# An antibody Fv against a Variovorax beta-propeller protein

A loop valine sits in the middle of this binding site, a hydrophobic spot on a surface that also carries several arginines. The target is a beta-propeller fold lactonase family protein from Variovorax sp. 38R, possibly a single domain of it, and the binder is an antibody Fv. All structures and binding outcomes here are computed predictions, and none comes from an assay.

Target sequence: MSTVATNDYPRAVAVDPTGRFAYVANLVSRTVSTYAIDPVTGALSPLAVPTVATENAPHSVTVDPSGRFAYVANRGSNTLSAYAIDSHSGALSPLARPAVATGSSPVAIAPAR

Starting Fv: VH: EVQLVESGGGLVQPGGSLRLSCAASEFTISSYYMSWVRQAPGKGLEWVSVITDFGDILYADSVKGRFTISRDSSKNTLYLQMNSLRAEDTAVYYCARNNSYWNFEYWGQGTLVTVSS VL: DIQMTQPPSPLFASVGDRVTITCRASQSIKIYLAWYQQKPGKAPKLLIYKASTLQSGVPSRFSGSGSETEFTLTISSLQPDDFATYYCQQSQSIPFTFGQGTKVEIK

Structure prediction before any mutation:
Amino acid sequence: MSTVATNDYPRAVAVDPTGRFAYVANLVSRTVSTYAIDPVTGALSPLAVPTVATENAPHSVTVDPSGRFAYVANRGSNTLSAYAIDSHSGALSPLARPAVATGSSPVAIAPAR
Amino acid sequence: EVQLVESGGGLVQPGGSLRLSCAASEFTISSYYMSWVRQAPGKGLEWVSVITDFGDILYADSVKGRFTISRDSSKNTLYLQMNSLRAEDTAVYYCARNNSYWNFEYWGQGTLVTVSS
Amino acid sequence: DIQMTQPPSPLFASVGDRVTITCRASQSIKIYLAWYQQKPGKAPKLLIYKASTLQSGVPSRFSGSGSETEFTLTISSLQPDDFATYYCQQSQSIPFTFGQGTKVEIK
Repeated sequence: MSTVATNDYPRAVAVDPTGRFAYVANLVSRTVSTYAIDPVTGALSPLAVPTVATENAPHSVTVDPSGRFAYVANRGSNTLSAYAIDSHSGALSPLARPAVATGSSPVAIAPAR
Repeated sequence: EVQLVESGGGLVQPGGSLRLSCAASEFTISSYYMSWVRQAPGKGLEWVSVITDFGDILYADSVKGRFTISRDSSKNTLYLQMNSLRAEDTAVYYCARNNSYWNFEYWGQGTLVTVSS
Repeated sequence: DIQMTQPPSPLFASVGDRVTITCRASQSIKIYLAWYQQKPGKAPKLLIYKASTLQSGVPSRFSGSGSETEFTLTISSLQPDDFATYYCQQSQSIPFTFGQGTKVEIK
């Protein structure tokens, strides 16, 4: 399976620790694209909600080692966006306080659980 | 005040090459997104290329593979290497500094490139 | 590619008029629209970005509105310095595309 071309400039990619989901920061369109990974072929298929919004110029994406959270550094707005990861679907949901100034500010509050 | 001064335009034959330069003053070019935008005589504006502060590079499809954007931080200068030039590349070429929303907030005076036999 | 359409040029106006220039995108660009002014022989000048945010140093008689696919630039009281060509430009996706321009001319 070939990739899907966009005009969004995919800048960075992260894979969850279980190898089931991939997340791509799109520098121009201000989104994260979300995919399921085929365990045999490695092919990417969009999740049911295929994108989630970021702030300006998302430059990097990281999934925490537990696979419960994803973090996006928005270089254009100097903020960090934070998301909860649904363990079954891989879907990203914004945390209550997702935007934090980068370089000197606290990380966004993760949900208790 | 922010200043951008383009140079290197001129008359060139189809298939030829030119290198445009844009000298910046009052700011450090490597700290900003920098673009080339062109305007054919009597026509509208066309974005050509952008280089981000982190070194990411994007091109319009019409120039991809033929043009190369670059910068030299020690000279505070942006470049556009134009190869395999065609008649449709004839335009005034502007150097521009982008804001963080990809818009062109400061512009140079432009330099004319004419591609003609 | 996202096509940006401005109505036919020229737009004739007199000093003191309220002038409205429209721009339509072929698909949603949310709020990521900018307006530029260009006079003959000069580089464009950024007026408005993010649909309604005034660029520093631009007179307050300029304002912008709209979202998604329909946008307007308004000059509340046209001054002699405002006779120029106005371009809209989207920055939602590459390639960053411009409208064809709307020339404001003396009636």

Numbering runs sequentially along each chain and follows no antibody scheme. Binder residues are marked heavy or light, and unmarked residues belong to the target. Each candidate is made from the best design so far, called the parent, and compared with it.

## The heavy-chain loops and the arginines

Candidate 1 combines heavy D56E in CDR-H2 with heavy Y101E in CDR-H3. The aspartate lies against Y9, R11 and L27 and forms a salt bridge with R11, while the tyrosine rests on N56. Predicted affinity is higher, and both mutations enter the parent.

Heavy E56 keeps the R11 bridge and adds a hydrogen bond to Y9. Heavy E101 forms a salt bridge and a backbone hydrogen bond with R30, and also hydrogen-bonds to N56. These gains probably outweigh a lost bridge between heavy D53 and R75, though neither mutation can be credited alone.

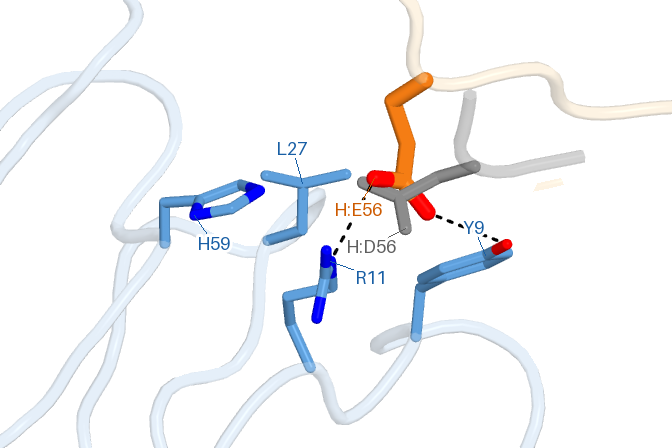
Heavy D56E is shown near Y9, R11, L27 and H59, with the old side chain gray, the new one orange and target residues blue. Dashes in these pictures mark polar contacts in a single prediction; only those that persist from model to model count as bonds in the text.

## Around V28 and Y9

Candidate 2 carries light I94P in CDR-L3. The isoleucine touches N7 and V28, and its backbone hydrogen-bonds to that of N7. This candidate ranks lower. Proline still touches both residues, but the backbone bond disappears, plausibly because proline has no amide hydrogen to donate. Heavy W102 also loses its hydrogen bond to the V28 backbone.

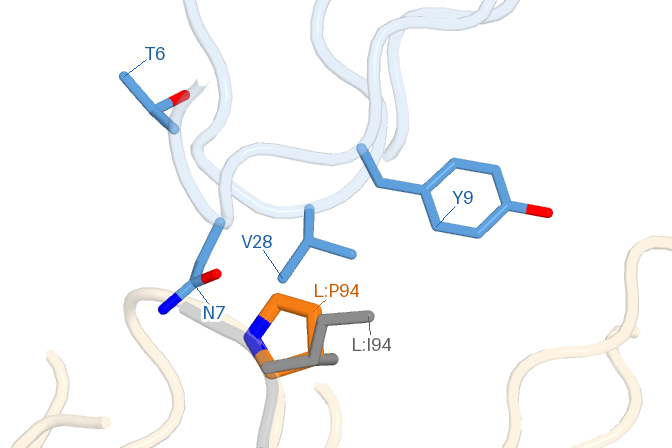
Light I94P is shown with T6, N7, Y9 and V28.

Candidate 3 pairs heavy W102Q with light S93H. The tryptophan covers L27 and V28 and bonds to the V28 backbone, whereas the serine only grazes N7, D8 and V28. The pair is predicted to be very harmful, and the Fv cannot be placed reliably on the target. Removing a broad ring from a hydrophobic patch is a likely cause, although the histidine may contribute.

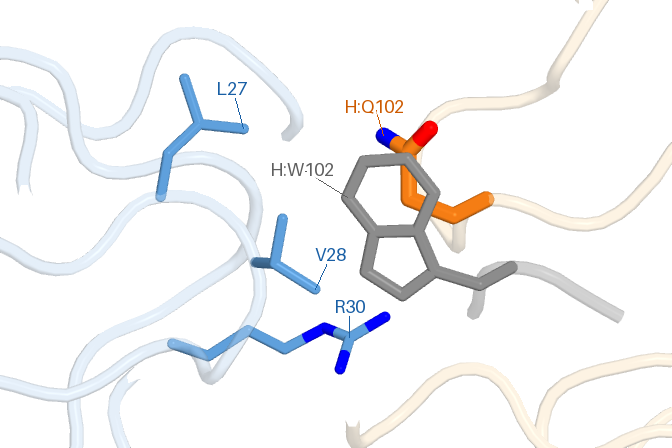
Heavy W102Q is shown with L27, V28 and R30.

Candidate 4 makes heavy L58D and light Y32Q. In the parent, the leucine leans on Y9 and the tyrosine lies against R30. Predicted affinity is far lower. No dependable pose emerges, so we can only infer that these polar replacements give up useful packing at one or both positions.

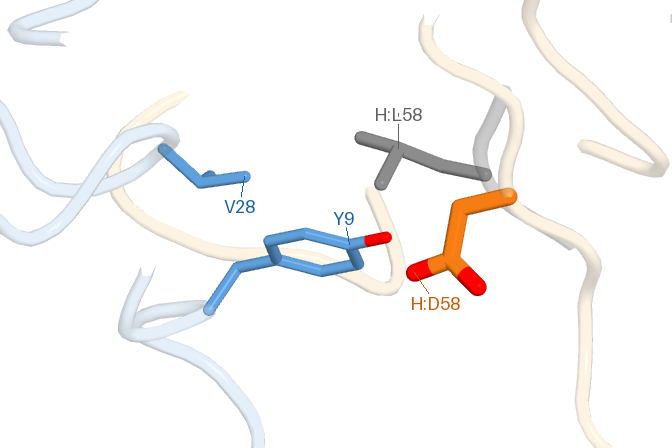
Heavy L58D is laid onto the parent's pose beside Y9 and V28.

## The patch at A57, H59, R75 and G76

Candidate 5 joins heavy F54E to light Q92T. The phenylalanine contacts L27, A57, H59 and R75, and the glutamine brushes V28, S29 and R30. The candidate is predicted to bind more weakly.

The pose shifts, with heavy E54 bridging to R11 and R75, heavy D53 regaining R75, and light T92 staying peripheral. Heavy position 54 no longer covers L27, A57 or H59, however, and heavy E56 loses its Y9 hydrogen bond and L27 contact. Added salt bridges apparently do not make up for the lost fit.

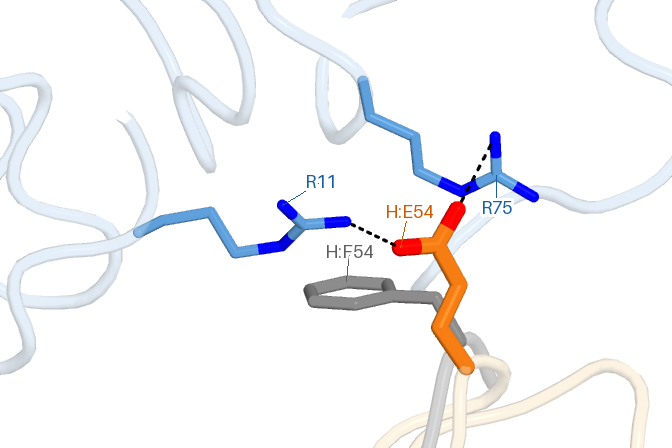
Heavy F54E is shown with R11 and R75, with the parent laid onto the candidate's pose.

Candidate 6 has a single mutation, heavy Y33W in CDR-H1, where the tyrosine scarcely reaches A57 and G76. It is predicted to be helpful and is carried forward. Tryptophan settles against both residues, whose small size probably lets a larger ring approach closely. The gain comes despite the loss of the heavy W102 hydrogen bond to V28 and of light I94 packing against N7.

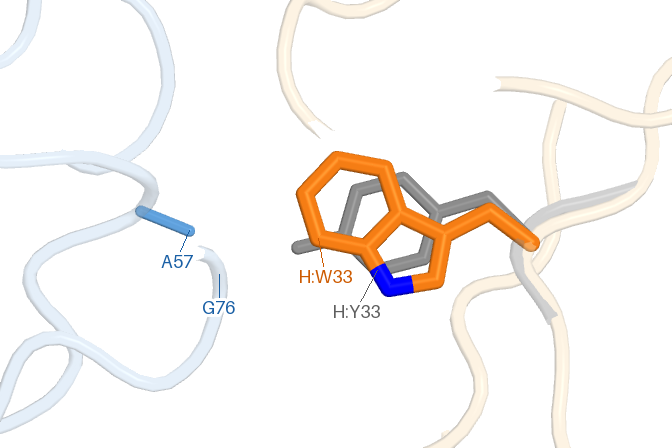
Heavy Y33W is shown with A57 and G76, with the earlier binder laid onto the candidate's pose.

Candidate 7 combines heavy F54Y and heavy E101N. The phenylalanine sits against L27, A57, H59 and R75, while the glutamate bonds with R30 and N56. Predicted affinity is lower. Heavy Y54 retains only H59 and R75, heavy N101 keeps only the backbone bond to R30, and light S91 loses a hydrogen bond to R30. Reduced ring contact, the missing negative charge, or both could be responsible.

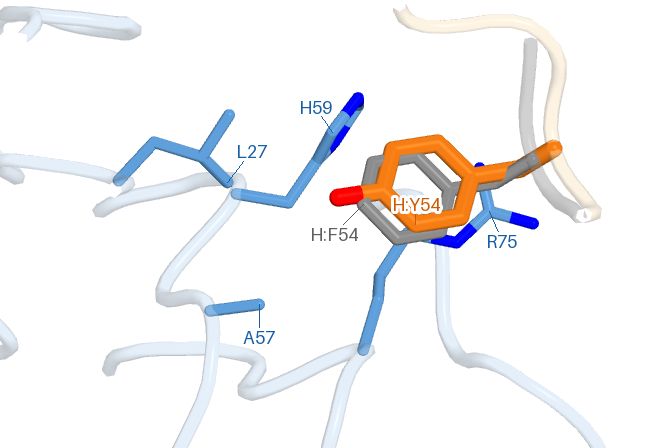
Heavy F54Y is shown with L27, A57, H59 and R75.

## The light chain at V28 and R30

Candidate 8 introduces light F96V, replacing a ring that rests on V28. It ranks far lower, and its position on the target becomes uncertain. Because the mutation stands alone, the effect belongs to this position. Valine is probably too short to reach V28 or to support the neighbouring binder loops.

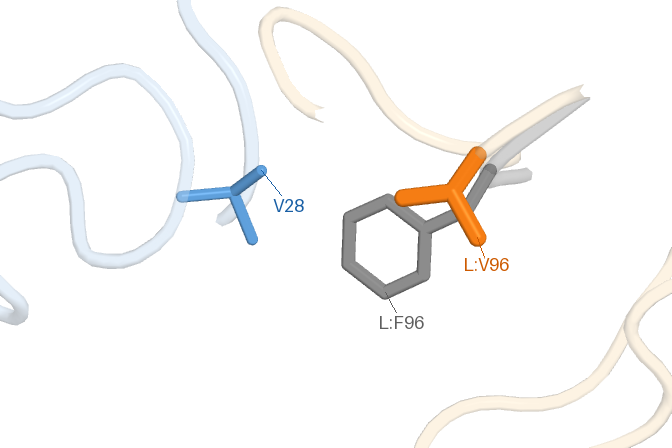
Light F96V is shown with V28.

Candidate 9 carries light Y32K and light Q92Y. The original tyrosine lies along R30, and the glutamine skims D8, V28, S29 and R30. This Fv is predicted to bind much more weakly, with no reliable arrangement of the complex. Lysine may be repelled by R30, or the new tyrosine may crowd the interface.

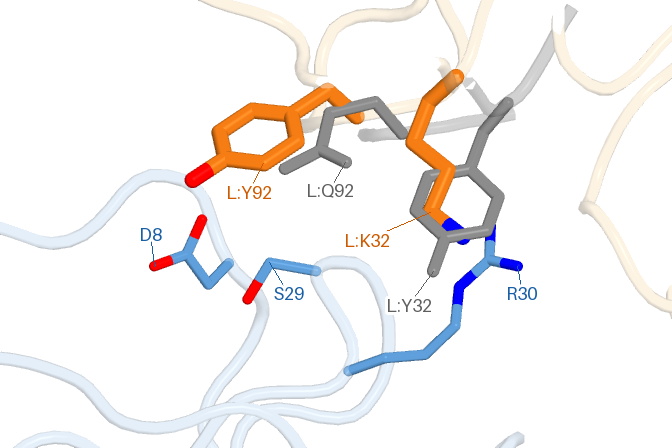
Light Q92Y and light Y32K are shown with D8, S29 and R30.

## The surface around N56 and A57

Candidate 10 makes heavy F54W and heavy S100M. The phenylalanine touches L27, A57, H59 and R75, and the serine hydrogen-bonds to N56 through both backbone and side chain. The candidate ranks higher and becomes the parent.

Tryptophan keeps the same partners, while methionine preserves the backbone bond and lies against N56 and S77. Elsewhere, heavy E56 gains packing with R11, heavy W102 recovers its V28 hydrogen bond, and light S93 bonds to D8. The larger side chains probably bury more surface, but their separate shares are unknown.

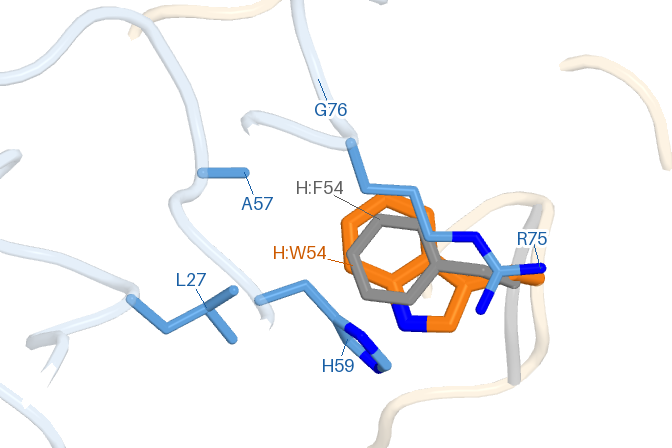
Heavy F54W is shown with L27, A57, H59, R75 and G76.

## CDR-L3 and its heavy-chain neighbours

Candidate 11 pairs heavy L58F with light I94G. The leucine contacts Y9, and in this parent the isoleucine contacts N7, Y9 and V28. Together the mutations are predicted to be harmful. Heavy F58 reaches both Y9 and L27, but glycine keeps only the backbone bond to N7. Heavy W54 leaves A57, and the hydrogen bonds from heavy W102 to V28 and light S93 to D8 disappear. Glycine may leave a gap, or the new ring may displace its neighbours.

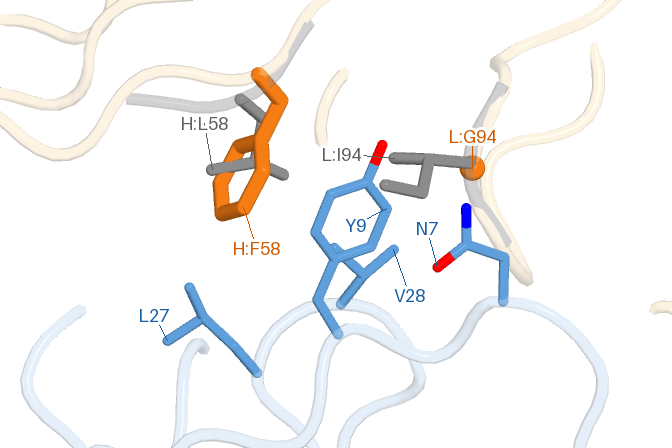
Light I94G and heavy L58F are shown with N7, Y9, L27 and V28.

Candidate 12 carries light S91L, at a serine that holds R30 through backbone and side-chain hydrogen bonds. Predicted affinity is much lower. Only the backbone bond survives, and heavy M100 loses its hold on N56. Leucine has no hydroxyl to offer R30, and its bulk probably disturbs CDR-H3.

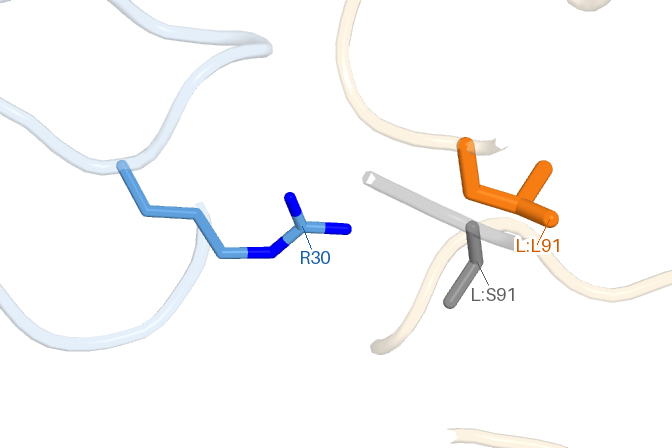
Light S91L is shown with R30.

Candidate 13 combines heavy N98T with light I94L. The asparagine has no consistent target contact, while the isoleucine touches N7, Y9 and V28 and bonds to the N7 backbone. The candidate is predicted to bind more tightly, so both mutations are kept. Leucine repeats the isoleucine's contacts, threonine also lacks a steady partner, and heavy W54 loses L27. The contacts do not explain the gain.

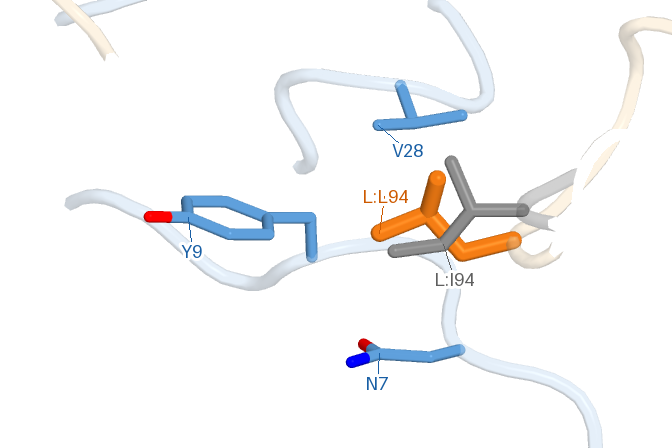
Light I94L is shown with N7, Y9 and V28.

Candidate 14 makes heavy E56Y and heavy L58F. The glutamate bridges to R11, hydrogen-bonds to Y9 and touches L27, and the leucine rests on Y9. This combination ranks far lower. Heavy Y56 lies against R11 and H59 and hydrogen-bonds to H59, while heavy F58 touches Y9 and L27. The salt bridge and Y9 bond are gone, as are heavy W54 packing against A57 and the bonds from heavy W102 to V28 and light D1 to V4. Losing the charge pair probably matters, though the phenylalanine may share the blame.

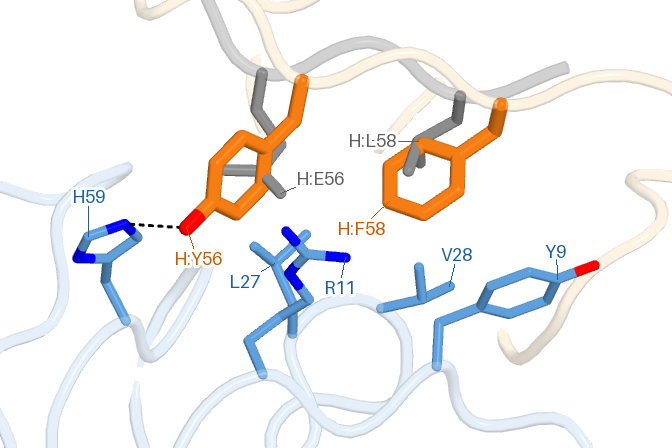
Heavy E56Y and heavy L58F are shown with Y9, R11, L27, V28 and H59.

Candidate 15 joins heavy W102E to light S91F. The tryptophan covers L27 and V28, and the serine hydrogen-bonds to R30. The pair is predicted to be severely harmful, leaving no trustworthy pose. A charge on the hydrophobic patch and a bulky ring beside R30 are both plausible causes, consistent with candidates 3 and 12.

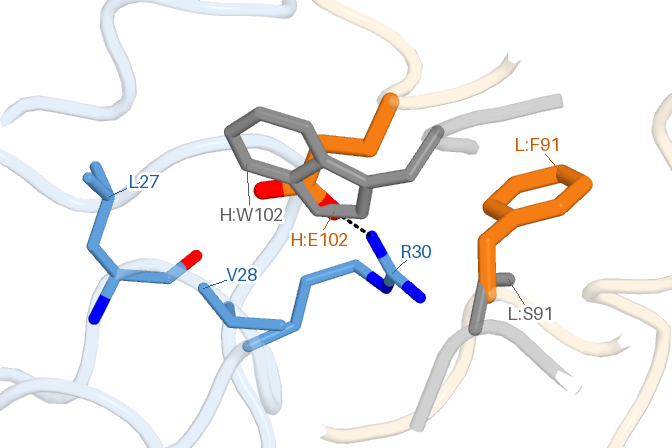
Heavy W102E and light S91F are shown with L27, V28 and R30.

## The whole interface

The best design is candidate 13, which carries heavy Y33W, F54W, D56E, N98T, S100M and Y101E together with light I94L. It ranks far higher than the start, and its interface is predicted with confidence.

Final Fv: VH: EVQLVESGGGLVQPGGSLRLSCAASEFTISSYWMSWVRQAPGKGLEWVSVITDWGEILYADSVKGRFTISRDSSKNTLYLQMNSLRAEDTAVYYCARTNMEWNFEYWGQGTLVTVSS VL: DIQMTQPPSPLFASVGDRVTITCRASQSIKIYLAWYQQKPGKAPKLLIYKASTLQSGVPSRFSGSGSETEFTLTISSLQPDDFATYYCQQSQSLPFTFGQGTKVEIK

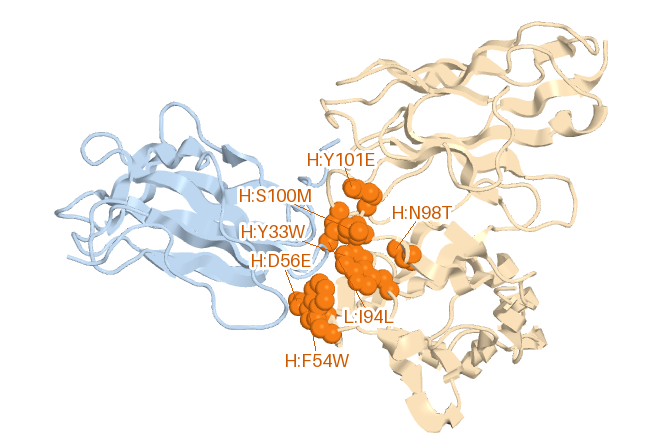
The final complex is shown with the target pale blue, the binder pale orange and the side chains that differ from the start as orange spheres.

The predictions favor hydrophobic cover over L27, V28 and Y9, supplied by aromatic heavy W102 and light F96 and aliphatic heavy L58 and light L94. Around A57 and G76 they favor broad rings at heavy 33 and 54, with heavy M100 reaching N56 and S77. Glutamates suit heavy 56 and 101, opposite R11 and R30. R30 is also served by the ring of light Y32 and the small hydroxyl side chain of light S91.

Single mutations give the clearest guidance: the predictions prefer tryptophan to tyrosine at heavy 33, and disfavor valine at light 96, leucine at light 91 and proline at light 94. Paired mutations suggest, less firmly, avoiding polar replacements for heavy W102 or heavy L58, removal of the light Y32 ring or of either glutamate, and exchanging the ring at heavy 54 for a charge merely because arginines are nearby.